Minibinder design against a polymerase beta nucleotidyltransferase domain-containing protein

The target was a polymerase beta nucleotidyltransferase domain-containing protein from unclassified Desulfobacteraceae.

Target sequence: MNISPEKMAAYRRTAHQKWLQTRVEQDKLRENALRVAQHASVLLKETYNAKRVILFGSLARNGIFDWRSDIDLAVEGLDEKKYYRVLADLSYLDISLDIDLVMMEDAPPALLKNILDEGQTL

Starting minibinder: MSEEEALKEFLKRLKVLKKLARELKSELRQGELKIGEFIKRIEELLEEVDALYGKYRRKVGDEEIAEIMERMYGAAVASFERYIKDAREMLKQ

Here is the predicted structure of the unmutated complex.
Amino acid sequence: MNISPEKMAAYRRTAHQKWLQTRVEQDKLRENALRVAQHASVLLKETYNAKRVILFGSLARNGIFDWRSDIDLAVEGLDEKKYYRVLADLSYLDISLDIDLVMMEDAPPALLKNILDEGQTL
Amino acid sequence: MSEEEALKEFLKRLKVLKKLARELKSELRQGELKIGEFIKRIEELLEEVDALYGKYRRKVGDEEIAEIMERMYGAAVASFERYIKDAREMLKQ
């Protein structure tokens, strides 16, 4: 045991500060992602006449949302001819975030179950 | 290949490049990648985005498909340029 109590305390303080900074950054990213998801829902409903927009995936399930995470949205009642135009519009809501958009009508059964079981209607 | 298929393939490949950039940003934020290396890697990805756009854009004549492709390209370029700009400001410190 070559580590003094004082040195161990310093290690713990450094680790704690890094953990706090990471948490703050993740919380800010999550808050922004939720704001972007709401704006996407408004756009889908008001501009594209979508019937329902459901947030699912990591943003809907828990508090862990980091730089690797996507915003996962399911949409019901979107005209399939507009899908790629919608993707272009969504990409400009926040250029640093990626939105994965799934048409519920096209979702495989397992994915649809996850959307309906864990999703949050926006 | 149809023009809609060209758009789909462009978007698929663009998504891969965007995902790679997000992995690099995560590595930078976690202290696993030096700022100079990050900038170099993003600049290389941006060159790949430009080449990808050039390859697929010339396959498209329909105005709506071309506009969609151009907008998706522009958003990706703006994102990568923001990464580079922010990282360069970190180096000045």

All structures and outcomes described here were computed predictions, not laboratory measurements.

Variant 1. R71E left computed binding about unchanged. In the binder's third helix, R71 had packed on target A88 and formed a salt bridge with D89, while lying near the like-charged R85. Glutamate reversed this arrangement, pairing with target R85 and sitting near the like-charged D89. Binder E64 also lost its bridge to R85. One mix of attraction and repulsion had apparently been traded for another, and the starting design remained the baseline.

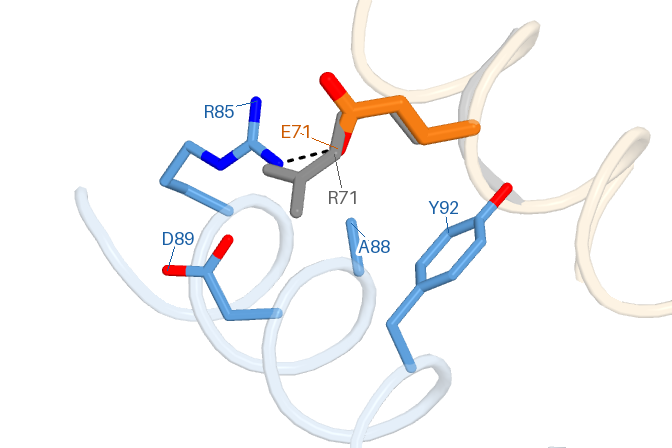
R71E with the old side chain in gray, the new one in orange, and target R85, A88, D89 and Y92 in blue. These views use one predicted model apiece and draw its polar contacts as dashes; only those that persist from model to model count as bonds in the text.

Variant 2. A75L scored far below the baseline. The third-helix alanine had packed on target Y92 and made a backbone hydrogen bond with it. Leucine packed on S91 and Y92, but the backbone hydrogen bonds from binder positions 71 and 75 disappeared, as did the packing of binder S79 on target I95. The extra bulk may have disturbed this design's fit, despite new salt bridges from binder K15 and K19 to target D70.

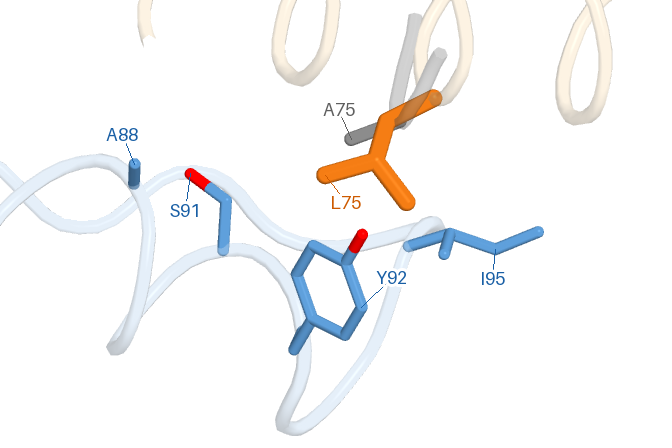
A75L beside target A88, S91, Y92 and I95.

Variant 3. R71W was strongly disfavored by the calculation. Tryptophan packed on target A88 and Y92 and kept the backbone hydrogen bond to Y92, but it could not replace arginine's salt bridge to D89. A large, uncharged ring seemed a poor match for a site bordered by target R85 and D89, where either charge had been able to find a partner.

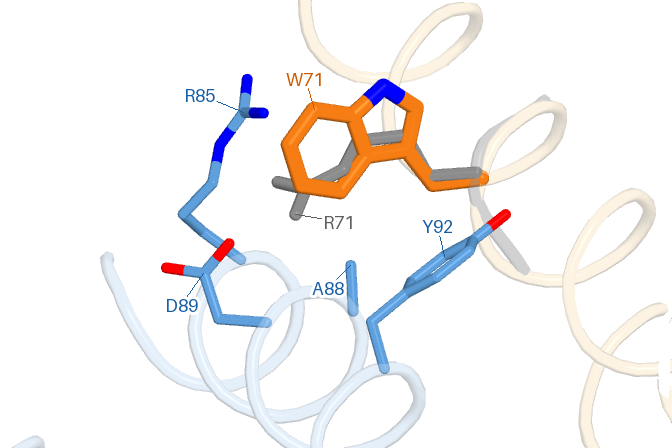
R71W with target R85, A88, D89 and Y92.

Variant 4. S26A/R71E outperformed the baseline in silico. In the binder's first helix, A26 kept serine's packing on target R68 but gave up its hydrogen bond, and binder R22 gained a hydrogen bond to the backbone of target S69. E71 again took over from binder E64 as a partner for target R85. Since R71E alone had been neutral, the gain probably involved S26A, either by itself or through the combination. Alanine favors helices and may have helped seat this one against the target loop. Both substitutions entered the baseline.

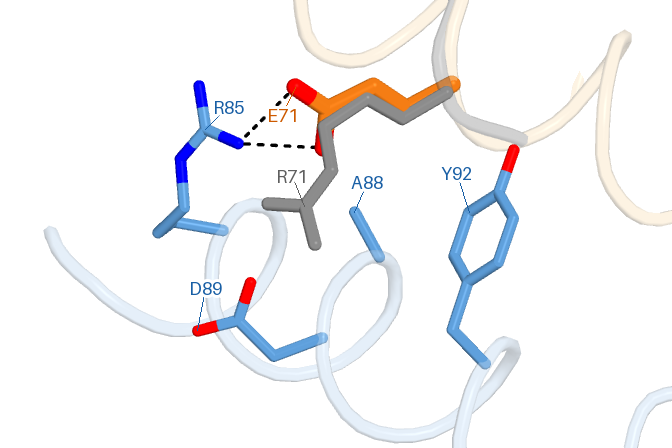
The R71E substitution of S26A/R71E, shown with target R85, A88, D89 and Y92.

Variant 5. With L11A/R22Q, computed binding went down sharply. Both positions lay in the first helix, and A11 still packed on target Y84, as leucine had. R22 had formed salt bridges with target D70 and D98, packed on D98, and hydrogen-bonded to the backbone of W67 and S69. The shorter, neutral glutamine replaced all this with a hydrogen bond to the backbone of target S96. Losing the arginine network was the likelier cause, although neither substitution was tested separately.

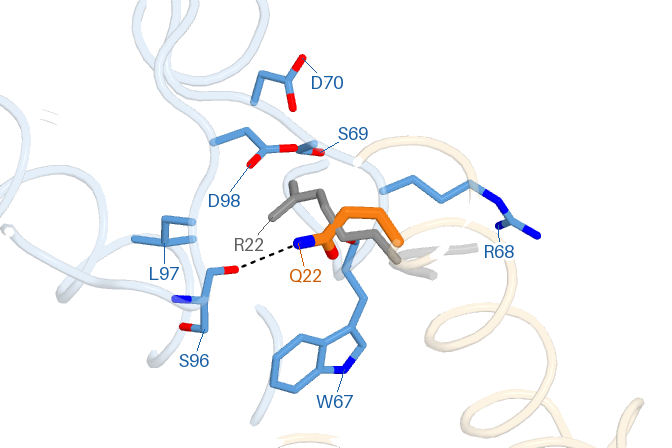
R22Q among target W67, R68, S69, D70, S96, L97 and D98.

Variant 6. I68Y was predicted to be severely damaging. The isoleucine, in the third helix, had packed against Y84 and R85 on a target helix. Tyrosine could not be placed with confidence, so there were no reliable new contacts to interpret. Its ring may have been too large for the space between the helices.

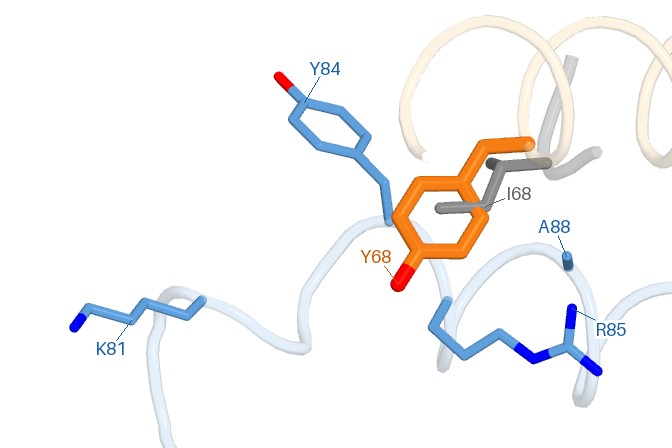
I68Y near target K81, Y84, R85 and A88.

Variant 7. K8R was predicted to be tolerated, with no clear gain. Lysine at this first-helix position only grazed target Y84, and arginine did the same. Exchanging one long, positive side chain for another at the rim of the interface changed little, and the baseline kept K8.

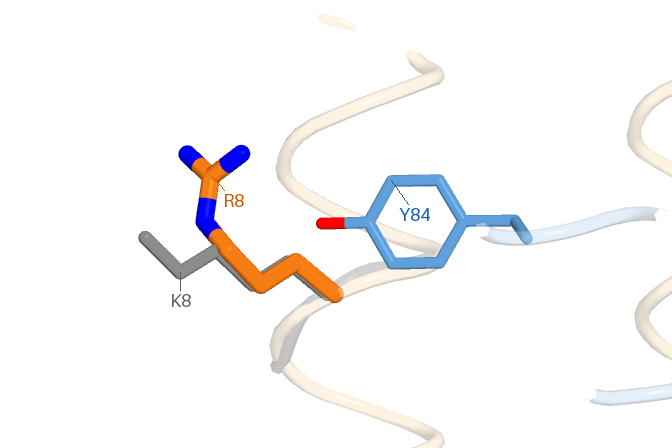
K8R next to target Y84.

Variant 8. K25E/A75Y underperformed by a wide margin in silico. Binder K25 had packed on target W67, which the shorter glutamate hardly reached. At position 75, tyrosine gave up alanine's contacts with target Y92, instead packing on S91 and I95 and hydrogen-bonding to D98 and the backbone of L97. Binder R22 stopped packing on D98, and the salt bridges from binder R29 to target E25 and from binder E67 to target R85 broke. The new contacts apparently came at the expense of established ones, but the cost could not be assigned to either substitution.

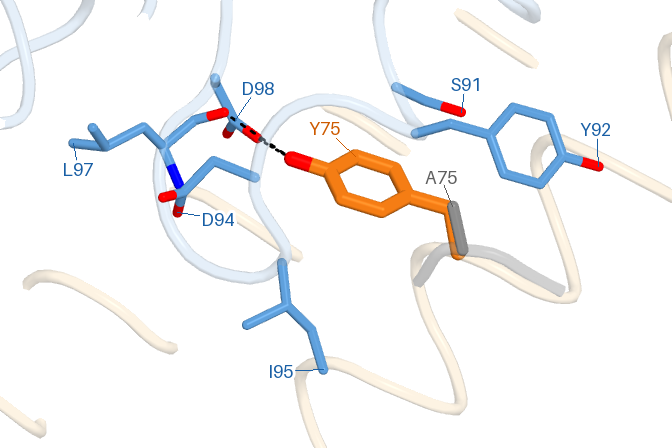
A75Y with target S91, Y92, D94, I95, L97 and D98.

Variant 9. S79L raised computed binding. The third-helix serine had packed on target I95 and hydrogen-bonded to its backbone. Leucine gave up that bond and packed on both I95 and S96. Covering this partly hydrophobic loop with a larger nonpolar side chain was plausibly worth more than the polar contact. The baseline became S26A/R71E/S79L.

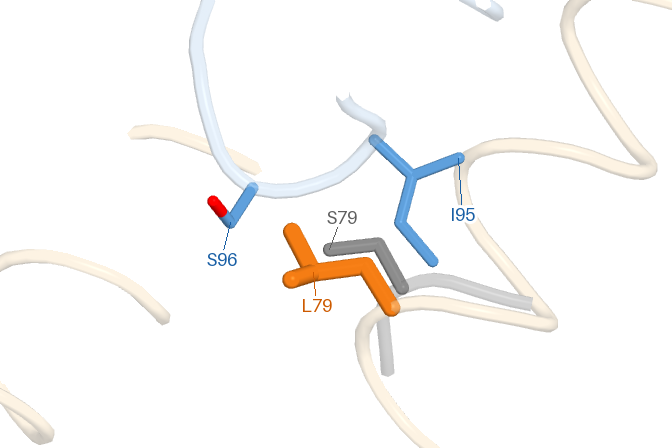
S79L against target I95 and S96.

Variant 10. K15R/Q30R fell far below the baseline in the calculation. In the first helix, R15 kept lysine's salt bridges to target D70 and D100. Q30 had only brushed target R68, and arginine there brought like charges together. Binder K25, A26 and R29 also lost their packing on target W67, R68 and E25, respectively. Repulsion may have loosened this end of the helix, though the pair alone could not show how much each substitution mattered.

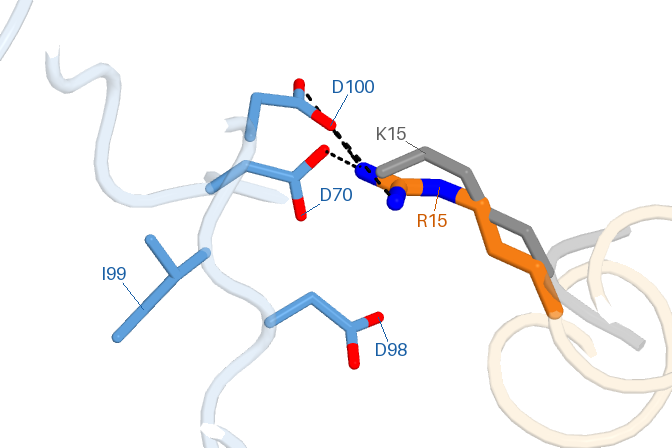
K15R beside target D70, D98, I99 and D100.

Variant 11. Q30R on its own was disfavored by the calculation. The new arginine again lay near target R68, and binder R29 stopped packing on target E25. Repulsion between R30 and R68 was a reasonable explanation. The drop was smaller than with K15R/Q30R, suggesting that K15R had added a cost in that pair which its preserved salt bridges did not reveal.

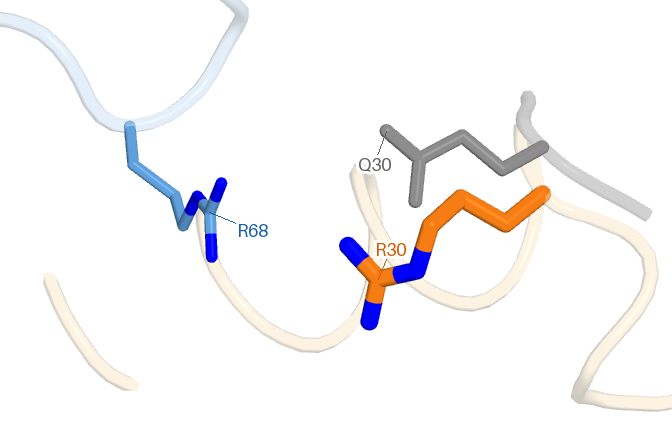
Q30R and target R68.

Variant 12. A75L, now made on the S26A/R71E/S79L baseline, scored about level with it. Leucine again packed on target S91 and Y92. Binder E71 exchanged its backbone hydrogen bond with Y92 for another hydrogen bond to that residue, and binder K8 gained packing on target Y84. In contrast to variant 2, position 79 kept its contact with target I95. The effect of leucine thus depended on the rest of the binder, perhaps because L79 held the helix in place better than serine had. The baseline retained A75.

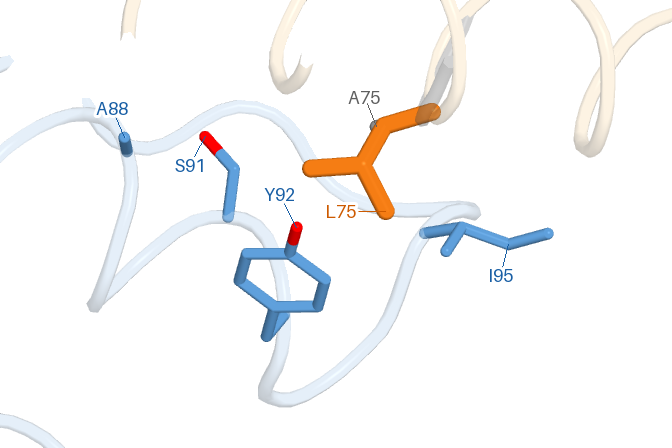
A75L shown with target A88, S91, Y92 and I95.

Variant 13. E67Q made no appreciable difference to computed binding. This third-helix glutamate had formed a salt bridge with target R85 in the starting design, but in the current baseline it made only glancing contact, as did glutamine. With binder E71 paired to R85, the charge at position 67 appeared dispensable. The substitution was not carried forward.

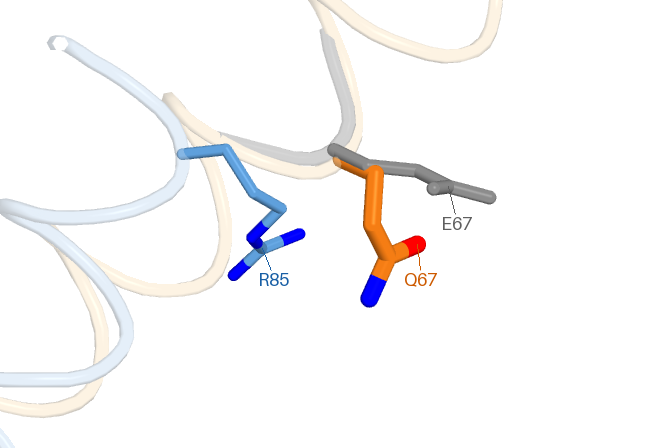
E67Q near target R85.

Variant 14. E27Q/Q30R underperformed the baseline in silico. Neither glutamate nor glutamine at first-helix position 27 made lasting contact with the target. R30 once more approached the positive target R68, while binder E23 lost its packing on R68 and binder R29 its packing on target E25. The result resembled that of Q30R alone, so E27Q offered no evident rescue.

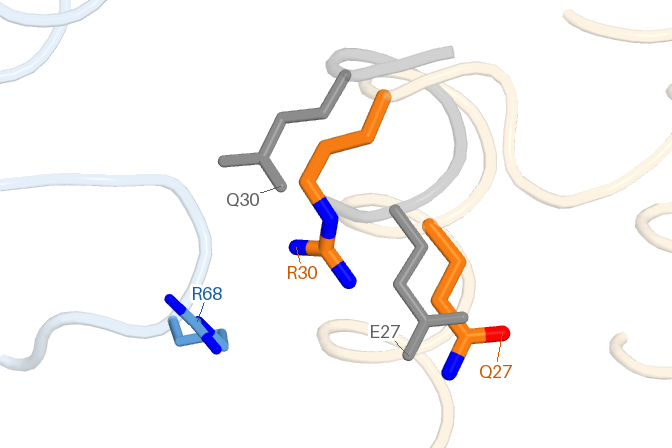
E27Q/Q30R shown with target R68.

Variant 15. For E23F/E71Y, the calculation predicted a large loss of binding. Binder E23 had both packed on and formed a salt bridge with target R68, whereas phenylalanine merely skimmed W67. Binder A26 shifted from R68 to W67, and binder K25 and R29 lost their packing on W67. Y71 packed on target A88 and Y92, much as tryptophan had, and gave up the bridge to R85. Each substitution removed an acidic partner from a target arginine, so either or both could have been responsible.

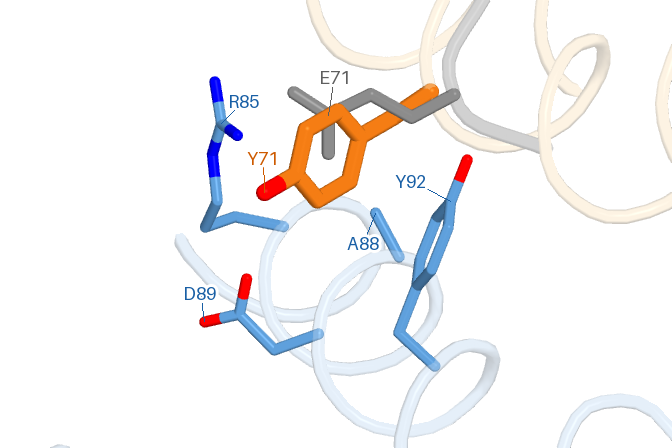
E71Y with target R85, A88, D89 and Y92.

Variant 16. Q30Y was predicted to be tolerated but brought no advantage. Where glutamine had scarcely met target R68, tyrosine packed on target T22, D66, W67 and R68 and hydrogen-bonded to Q26 and D66. Binder R29 lost its packing on target E25. The contacts did not explain why so much added interaction left the outcome level, and the baseline kept Q30.

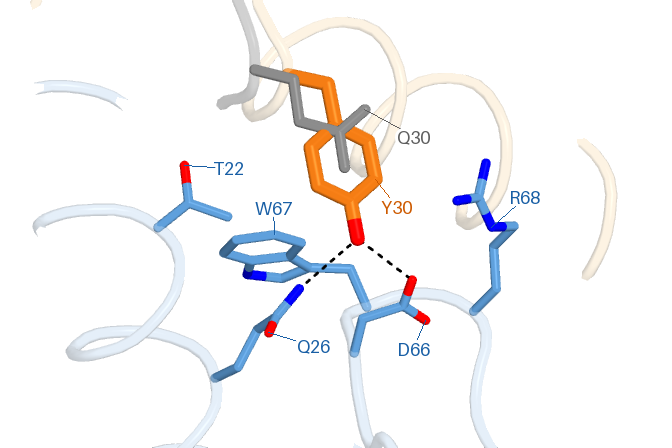
Q30Y among target T22, Q26, D66, W67 and R68.

The best design overall was S26A/R71E/S79L, which scored above the starting design and had a confidently predicted interface.

Final sequence: MSEEEALKEFLKRLKVLKKLARELKAELRQGELKIGEFIKRIEELLEEVDALYGKYRRKVGDEEIAEIMEEMYGAAVALFERYIKDAREMLKQ

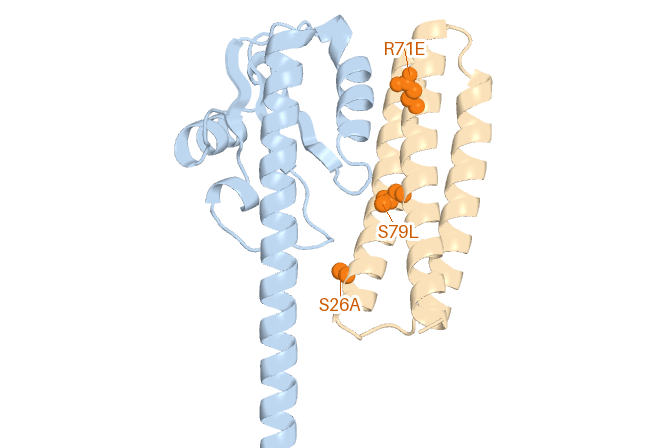
The final complex, with the target in pale blue, the binder in pale orange, and the side chains that differ from the start as orange spheres.

On the binder's first helix, the predictions favored keeping positive side chains against the target's acidic patch: K15 with D70 and D100, K18 with D98, and R22 with D70, D98 and the backbone of the W67 to S69 loop. Target R68 was met by an acidic E23 and a small A26, while the long side chains of binder K25 and R29 lay on target W67, with R29 also bridging to target E25. Binder E4, L7 and L11 covered target Y84. Several of these positions were never varied, or were varied only in pairs, so their individual importance remained uncertain.

On the third helix, the predictions favored nonpolar side chains of matching size: I68 on target Y84 and R85, M72 on A88 and S91, A75 on Y92, and L79 on I95 and S96. Binder position 71, between target R85 and D89, accepted either arginine or glutamate, and leucine at 75 was tolerated only in the improved background.

The calculations argued against arginine at binder position 30, beside target R68, and against bulky aromatics at 68 and 71. Paired substitutions also suggested caution with K15R, with aromatics at 23 or 75, and with removing R22. Extra contacts alone did not reliably raise predicted binding, and the favored changes were those that left the surrounding interface largely intact.